# A minibinder against a Burkholderiales DUF3016 protein

A tryptophan sat at one end of a strand that the target, a DUF3016 domain-containing protein from Burkholderiales, offered to a 72-residue minibinder. All structures and binding effects described here were computed, and none was measured.

Target sequence: MKKILLAVCLASLFSSSVYAGEAKLKWGNLDKFSDVQEGRDSREQFRERLTKEFGEVFNSLAKKLPDGYTLNVDVSDLDLAGDLRPGMSSWQIRIMTAVYWPRMNFSYELRNEKQEVVATGKEELRDMDYLNRVRMPSGNTQFDFEERMIQDWFKRQFASGTFPNKDAHKVAAQP

Starting binder: DEEERLFREILRLLLRQFKGKPRRGFRVEYTDKNGRVVVVQVDFNPDPDPDDLPEVVQLVIEEMREERRRNQ

Computed backbone of the complex, before any changes:
Amino acid sequence: MKKILLAVCLASLFSSSVYAGEAKLKWGNLDKFSDVQEGRDSREQFRERLTKEFGEVFNSLAKKLPDGYTLNVDVSDLDLAGDLRPGMSSWQIRIMTAVYWPRMNFSYELRNEKQEVVATGKEELRDMDYLNRVRMPSGNTQFDFEERMIQDWFKRQFASGTFPNKDAHKVAAQP
Amino acid sequence: DEEERLFREILRLLLRQFKGKPRRGFRVEYTDKNGRVVVVQVDFNPDPDPDDLPEVVQLVIEEMREERRRNQ
């Protein structure tokens, strides 16, 4: 039993030998955030969905980091896109106009495969032009304006070299 | 008529929800005749009350008028 369990753990480690970087999010007190209001949802269900989906966004983008890298993110504030309109009886709406851009504040620490810190920073993201893009998010997922804002941030970190990109050598191998 | 078109679009999205397809909500993009973009995101769980729909449409229209005044 114990030896079988150890073999399963080792097999899992070998199966993970082709994995990319990862991200781990820590959330501050959501009650104090600028706008993470659930509307008509259960507060617990909304917050569980929000933290899960934002974690998935960061993890998906962190896959471009070299194997064994970990991005630790401490989220201190989030202001969801739009303005929640309380006072509607059975309907809860967010009105999204040019003045209600999404905003996210966080600090981060990037560790390499030896767990050494290779980058840190504090970010106050905002997408003031979120409605003026060529492509509007489809609305198939609830937080796609926020997801796009985070994608743009990751793109800037890879472009600046602050985050190493495990695929950077592919450009140098072109004929 | 922009107000009537938005009203019908919201109704169409609501009817899809009532046909038993689960949705967290829906999003309607609206660009007025002056090129200003308003997105109405409606979140609901449980079933929304259709009797309140005229108030939702009116709120969007009032917000559009307010934006027009701000932007001259």

The binder's second strand paired with the backbone of target Q92, R94 and M96. Its second helix lay against target M88, W91 and I93, and its first strand reached target D144 and F145. Each design made substitutions in the working design, the best binder up to that point.

## Charged contacts around the site

The first design was R24K + E29D. Binder R24 formed a salt bridge with target D41 and lay against the like-charged R49, while binder E29 had no lasting contact. The prediction was essentially unchanged, and the starting binder stayed. Neither new residue engaged the target, which suggested that this salt bridge was dispensable.

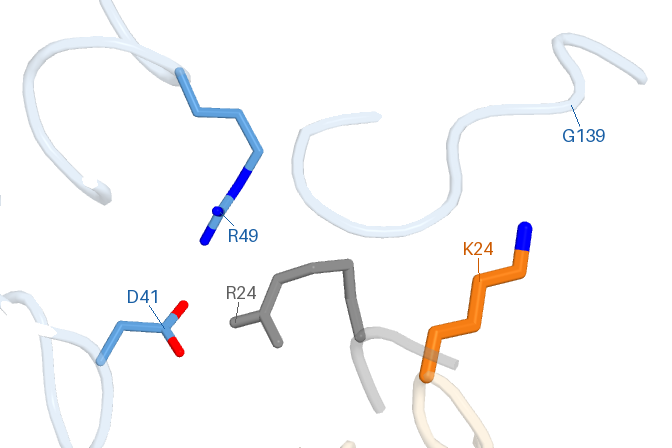
R24K near target D41 and R49, with the old side chain in gray, the new one in orange and target residues in blue. Each close-up shows one of several predicted models, with close polar atoms joined by dashes; the text counts only contacts that most of the models share.

F26Y + E63K altered a phenylalanine resting on target W91 and a glutamate that paired with target R85 and touched I95. The design underperformed in silico and was dropped. It could not be placed reliably on the target. Lysine facing arginine may have been repulsive, although the added tyrosine hydroxyl could also have contributed.

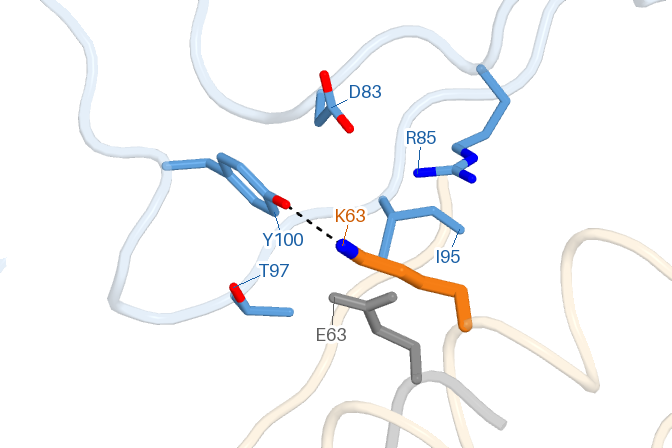
E63K with target R85, I95 and T97.

R27K replaced an arginine that bridged to target D144, lay on F145 and hydrogen-bonded to the Q142 backbone. It came out ahead in the prediction and became the working design. Lysine kept the D144 and F145 contacts and bonded to the target T141 backbone instead, while binder Q41 and D43 reached target Q142. The slimmer cation may have left room for these neighbors.

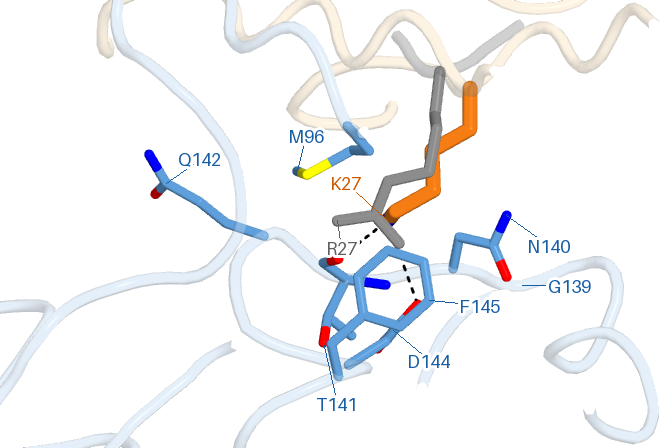
R27K with target T141, Q142, D144 and F145.

## The paired strand and its flanks

In Q41A + N45F, the original glutamine paired with target R94, lay on M96 and bonded to the Q142 backbone. The asparagine touched target D41 and bonded to the backbones of R40 and S90. This design was expected to be a weaker binder and was set aside. The strand slipped, pairing binder A41 with target M96 and binder F45 with target Q92, and binder K27 lost target D144 and F145. One or both polar side chains probably helped to fix the strand's register.

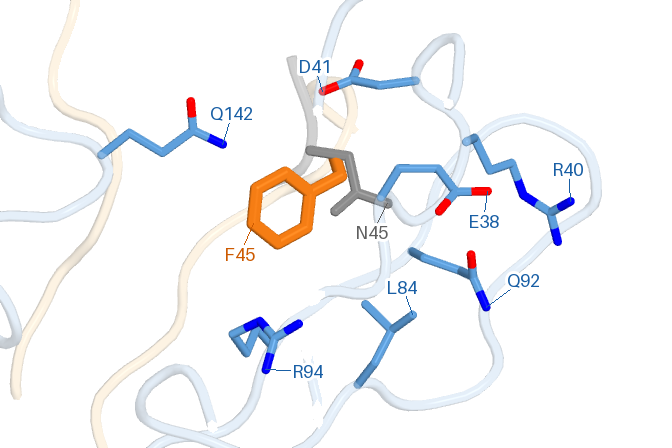
N45F near target D41, Q92 and Q142, with the old binder laid onto the new pose.

E29M + E55S changed one glutamate with no stable partner and another lying on target M88. It finished level in the prediction and was not adopted. Binder M29 reached target M136 while binder S55 lost contact, so the effects may have been small or offsetting.

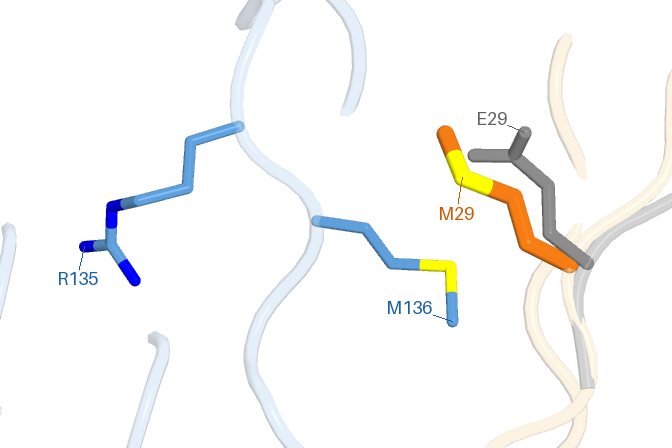
E29M beside target R135 and M136.

V39I enlarged a valine that paired with target M96 and lay against M96 and L131. Predicted binding held steady, and valine was retained. Isoleucine additionally touched target M136, so this nonpolar patch appeared to accept an extra methyl group without rewarding it.

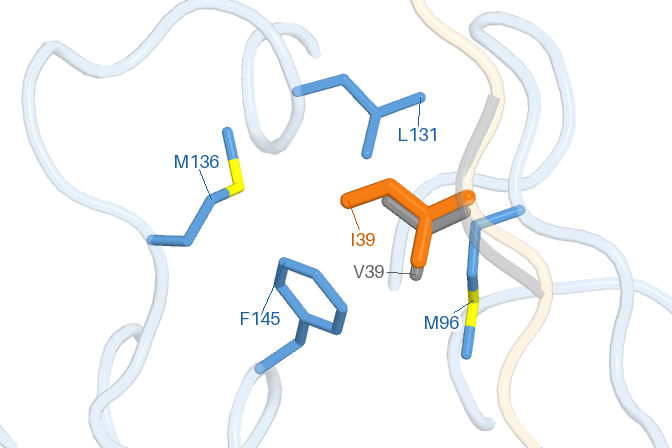
V39I among target M96, L131, M136 and F145.

Q41Y + E67S revisited the glutamine beside target R94, M96 and Q142, and replaced a glutamate that bridged to target R85 and touched I95 and T97. The pair came out behind in the prediction and was discarded. Tyrosine kept the strand pairing but lacked the hydrogen bond to target Q142, and serine made no lasting contact. Either loss could have mattered.

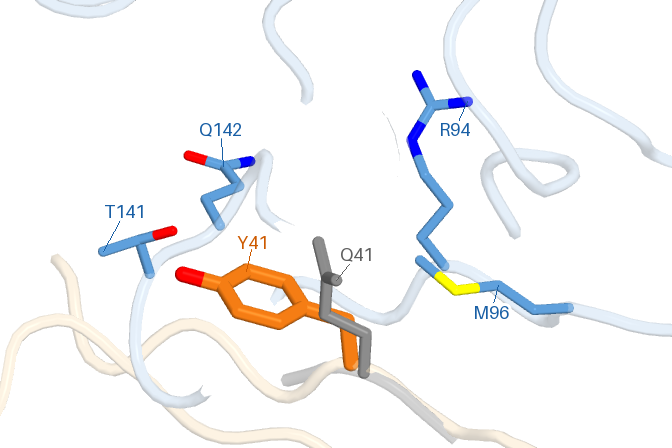
Q41Y with target R94, M96 and Q142.

V37F + E67F put aromatic rings in place of a valine on target L131 and the same glutamate. It performed about as well in silico as the working design, which stayed. Binder F37 touched target L131 and M136, and binder F67 lay on target T97. The salt bridge from position 67 thus seemed nonessential, at least when new packing accompanied its loss.

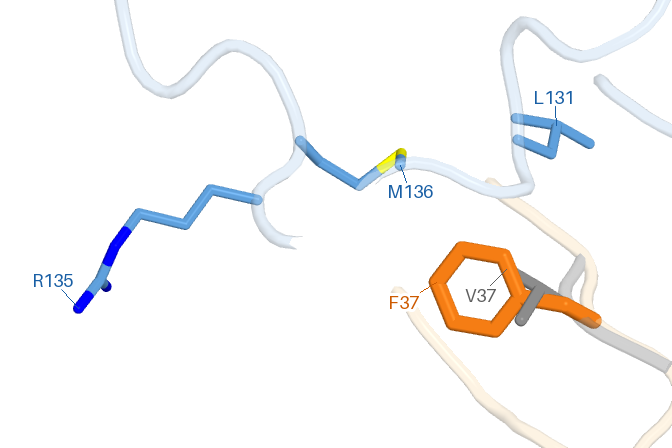
V37F with target L131 and M136.

## The helix and the strand's far end

V28Y + D52N + L59Q changed a valine without target contacts, an aspartate hydrogen-bonded to target S89 and S90, and a leucine against target M88 and I93. The combination outperformed the working design in silico and replaced it. Binder Y28 made no contact, binder N52 settled on target W91, and binder Q59 kept target I93 while hydrogen-bonding to W91 and the P86 backbone. Glutamine plausibly suited this partly polar surface, but no substitution was tested alone.

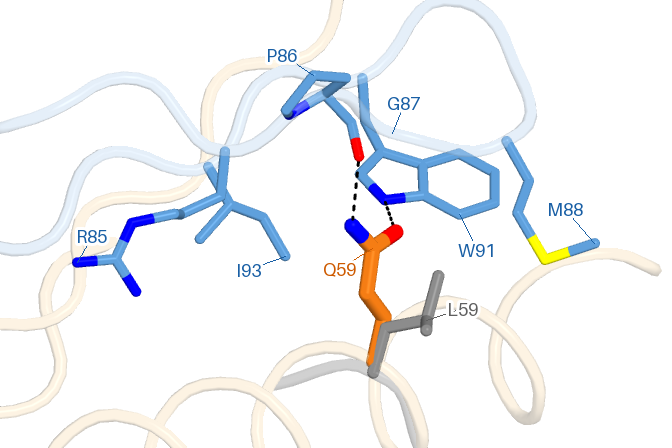
L59Q with target P86, M88, W91 and I93.

D43Y + Q58D replaced an aspartate that paired with target Q92 and touched Q142, along with a glutamine that had no target partner. Expected to be a stronger binder, it became the working design. The tyrosine kept the pairing, lay against target R49, T141 and Q142, and hydrogen-bonded to R49. Binder D58 made no contact, so the broad ring was the likelier source of the gain.

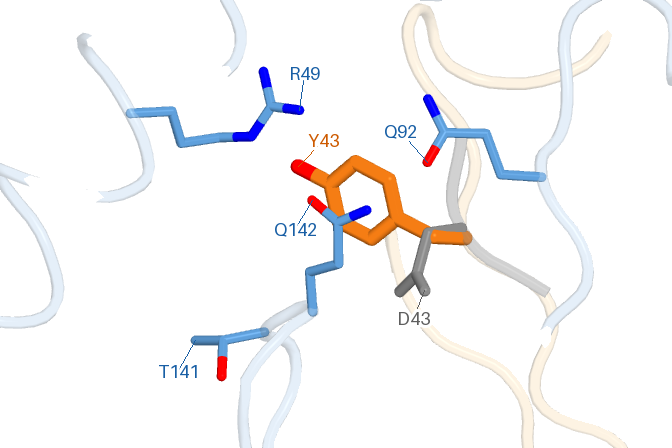
D43Y with target R49, Q92, T141 and Q142.

V37P + E55A + E63D altered the valine on target L131, a glutamate now on target W91, and the glutamate that bridged to target R85 and touched I93. The design fell behind in the prediction and was not kept. Proline still touched L131, but alanine lost W91, the shorter aspartate lost R85, and binder Q59 lost its bond to W91. Shortening the helix side chains probably loosened that flank.

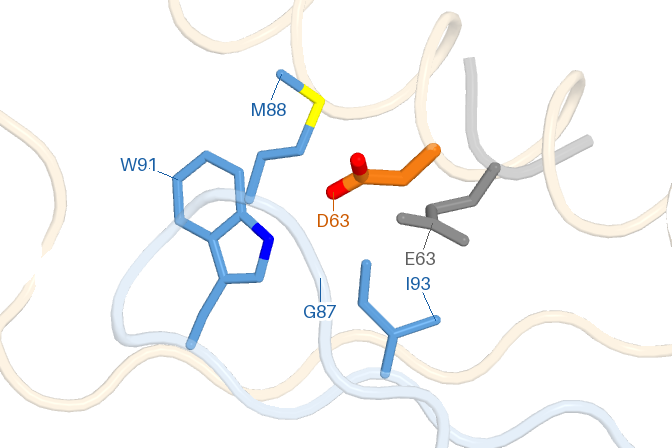
E63D near target W91 and I93, with the old binder laid onto the new pose.

N45R replaced an asparagine that hydrogen-bonded to target D41 and the S90 backbone. It underperformed severely in silico and was rejected. No dependable pose emerged, leaving the cause uncertain, but a long cation may have crowded the junction or repelled target R49.

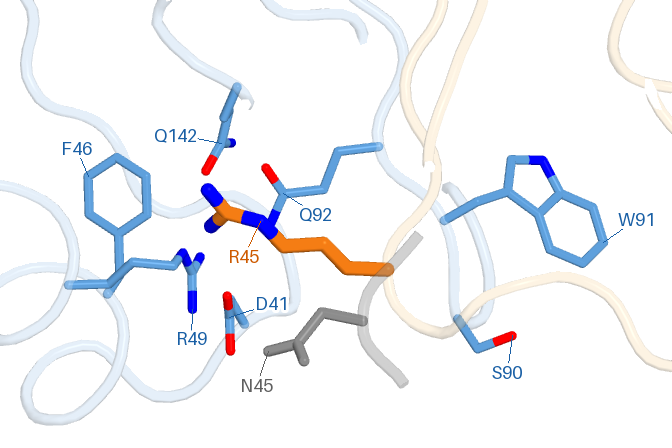
N45R near target D41, R49 and S90, with the variant laid onto the earlier design's pose.

## The two strands and the preceding loop

G25A + V37P changed a glycine that grazed target N140 and the valine on target L131. This design came out ahead in the prediction and took over as the working design. Alanine only brushed target G139, N140 and T141, and proline stayed on L131. Binder R24 gained a backbone bond to target N140, while binder Y43 lost its hydrogen bond to target R49. These contacts explained little, though both substitutions may have stiffened the backbone.

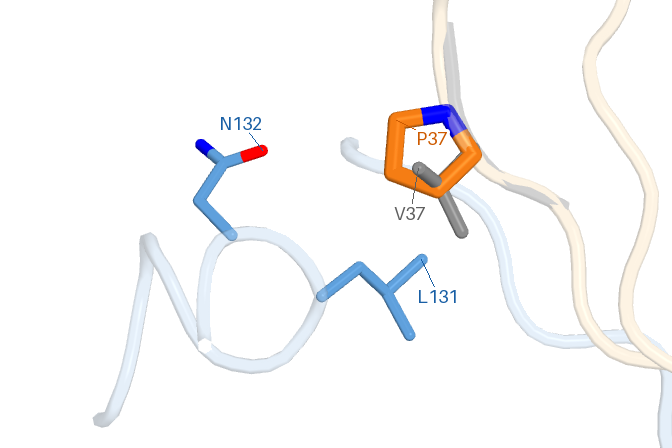
V37P beside target L131 and N132.

Y43G removed the ring lying against target R49, T141 and Q142. It was expected to be a much weaker binder, and tyrosine stayed. The binder took a different pose, with its G43 paired to target M96 instead of Q92. The ring probably anchored the register, and flexible glycine may also have destabilized the strand.

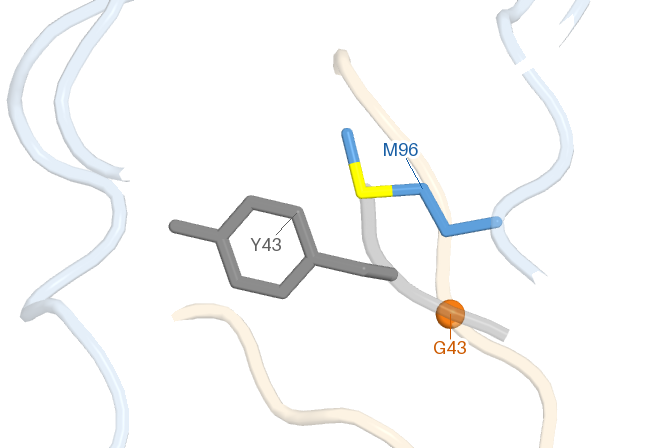
Y43G with target M96, the old binder laid onto the new pose.

Y30V + V39I changed a tyrosine in marginal contact with target I95 and the valine on target M96 and M136. The design came out far behind in the prediction and was dropped. Isoleucine kept the valine's contacts, binder V30 had none, and binder R23 lost target G139 and N140. Because V39I had been neutral in an earlier background, suspicion fell on Y30V, perhaps through the binder's own fold.

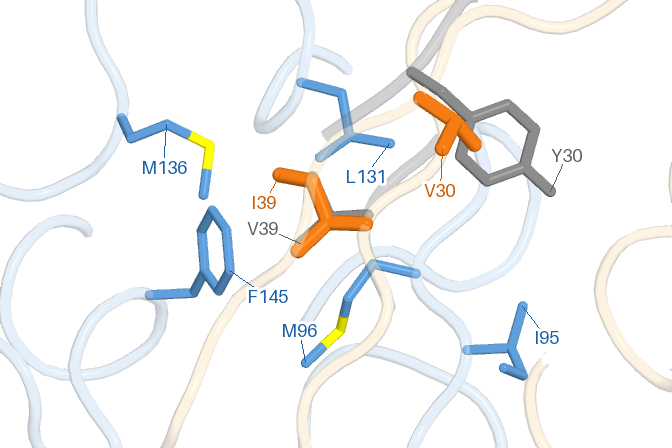
Y30V + V39I with target I95, M96 and M136.

K19L + R23H + Y43G replaced a lysine without target contacts, an arginine that touched target N140 and bonded to the S138 and G139 backbones, and the tyrosine at target R49, T141 and Q142. It underperformed heavily in silico and was discarded. Binder L19 and H23 made no stable contact, and binder G43 again met target M96 in a different pose. Y43G alone could have accounted for this.

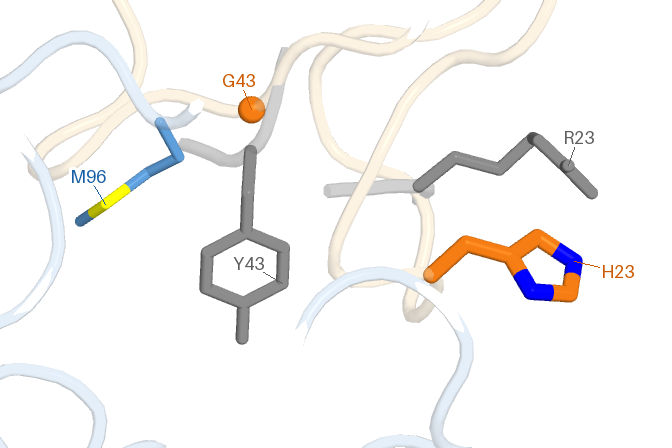
R23H + Y43G with target M96, the old binder laid onto the new pose.

V39I + Y43G changed the valine paired with target M96 and the tyrosine paired with target Q92. Predicted binding was much weaker, so the working design stood. The pose shifted, with binder G43 taking over M96 and binder I39 losing contact, again consistent with a lost anchor.

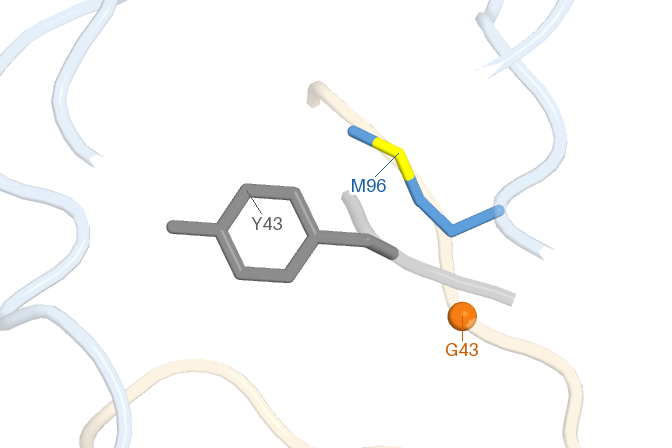
Y43G in the V39I + Y43G design, with target M96 and the old binder laid onto the new pose.

R23H + Y43G replaced the arginine on the target S138–N140 loop and the tyrosine at target R49, T141 and Q142. It too came out far behind in the prediction and was not adopted. Binder H23 was disengaged, and binder G43 paired with target M96 in an altered pose. Any cost of R23H could not be separated from that of Y43G.

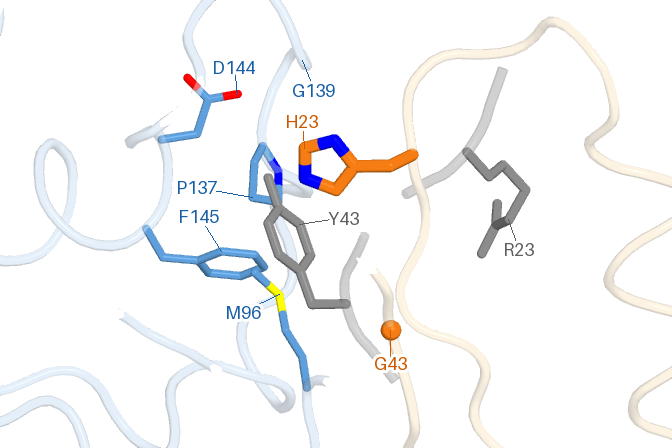
R23H + Y43G with target M96, P137 and G139, the old binder laid onto the new pose.

## The complex as a whole

The best design carried G25A + R27K + V28Y + V37P + D43Y + D52N + Q58D + L59Q. It far outperformed the starting binder in silico, and its interface was predicted with confidence.

Final binder: DEEERLFREILRLLLRQFKGKPRRAFKYEYTDKNGRPVVVQVYFNPDPDPDNLPEVVDQVIEEMREERRRNQ

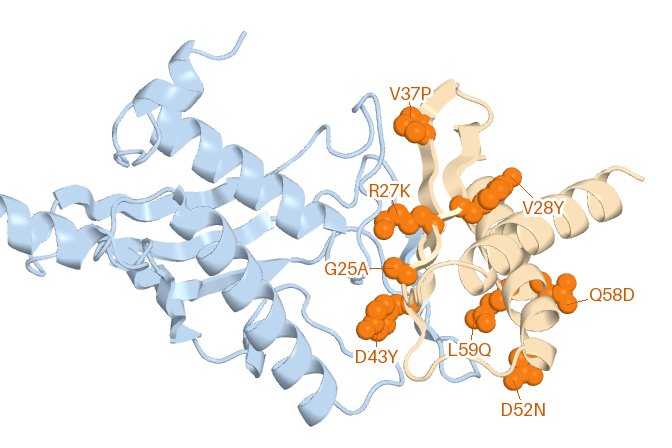
The final complex, with the target in pale blue, the binder in pale orange and side chains that differ from the start as orange spheres.

## What the target wants from a binder

The predictions favored a strand held in register, with binder positions 39, 41 and 43 paired to target M96, R94 and Q92. The best-supported side chains were tyrosine at 43 against target R49, T141 and Q142, a compact polar asparagine at 45 near target D41, and lysine at 27 against target D144 and F145.

Evidence from combined substitutions also favored glutamine at binder 41, tyrosine at 30, alanine at 25 with proline at 37, and a small nonpolar residue at 39. On the helix, the favored arrangement placed binder N52, E55, V56 and Q59 around target W91, with a full-length glutamate at 63 facing target R85.

The predictions most clearly disfavored glycine at binder 43 and arginine at 45. Designs that shortened or reversed the charge of binder E63, or replaced binder Y30, also fell behind, while extra nonpolar contact with target M136 brought no evident predicted gain.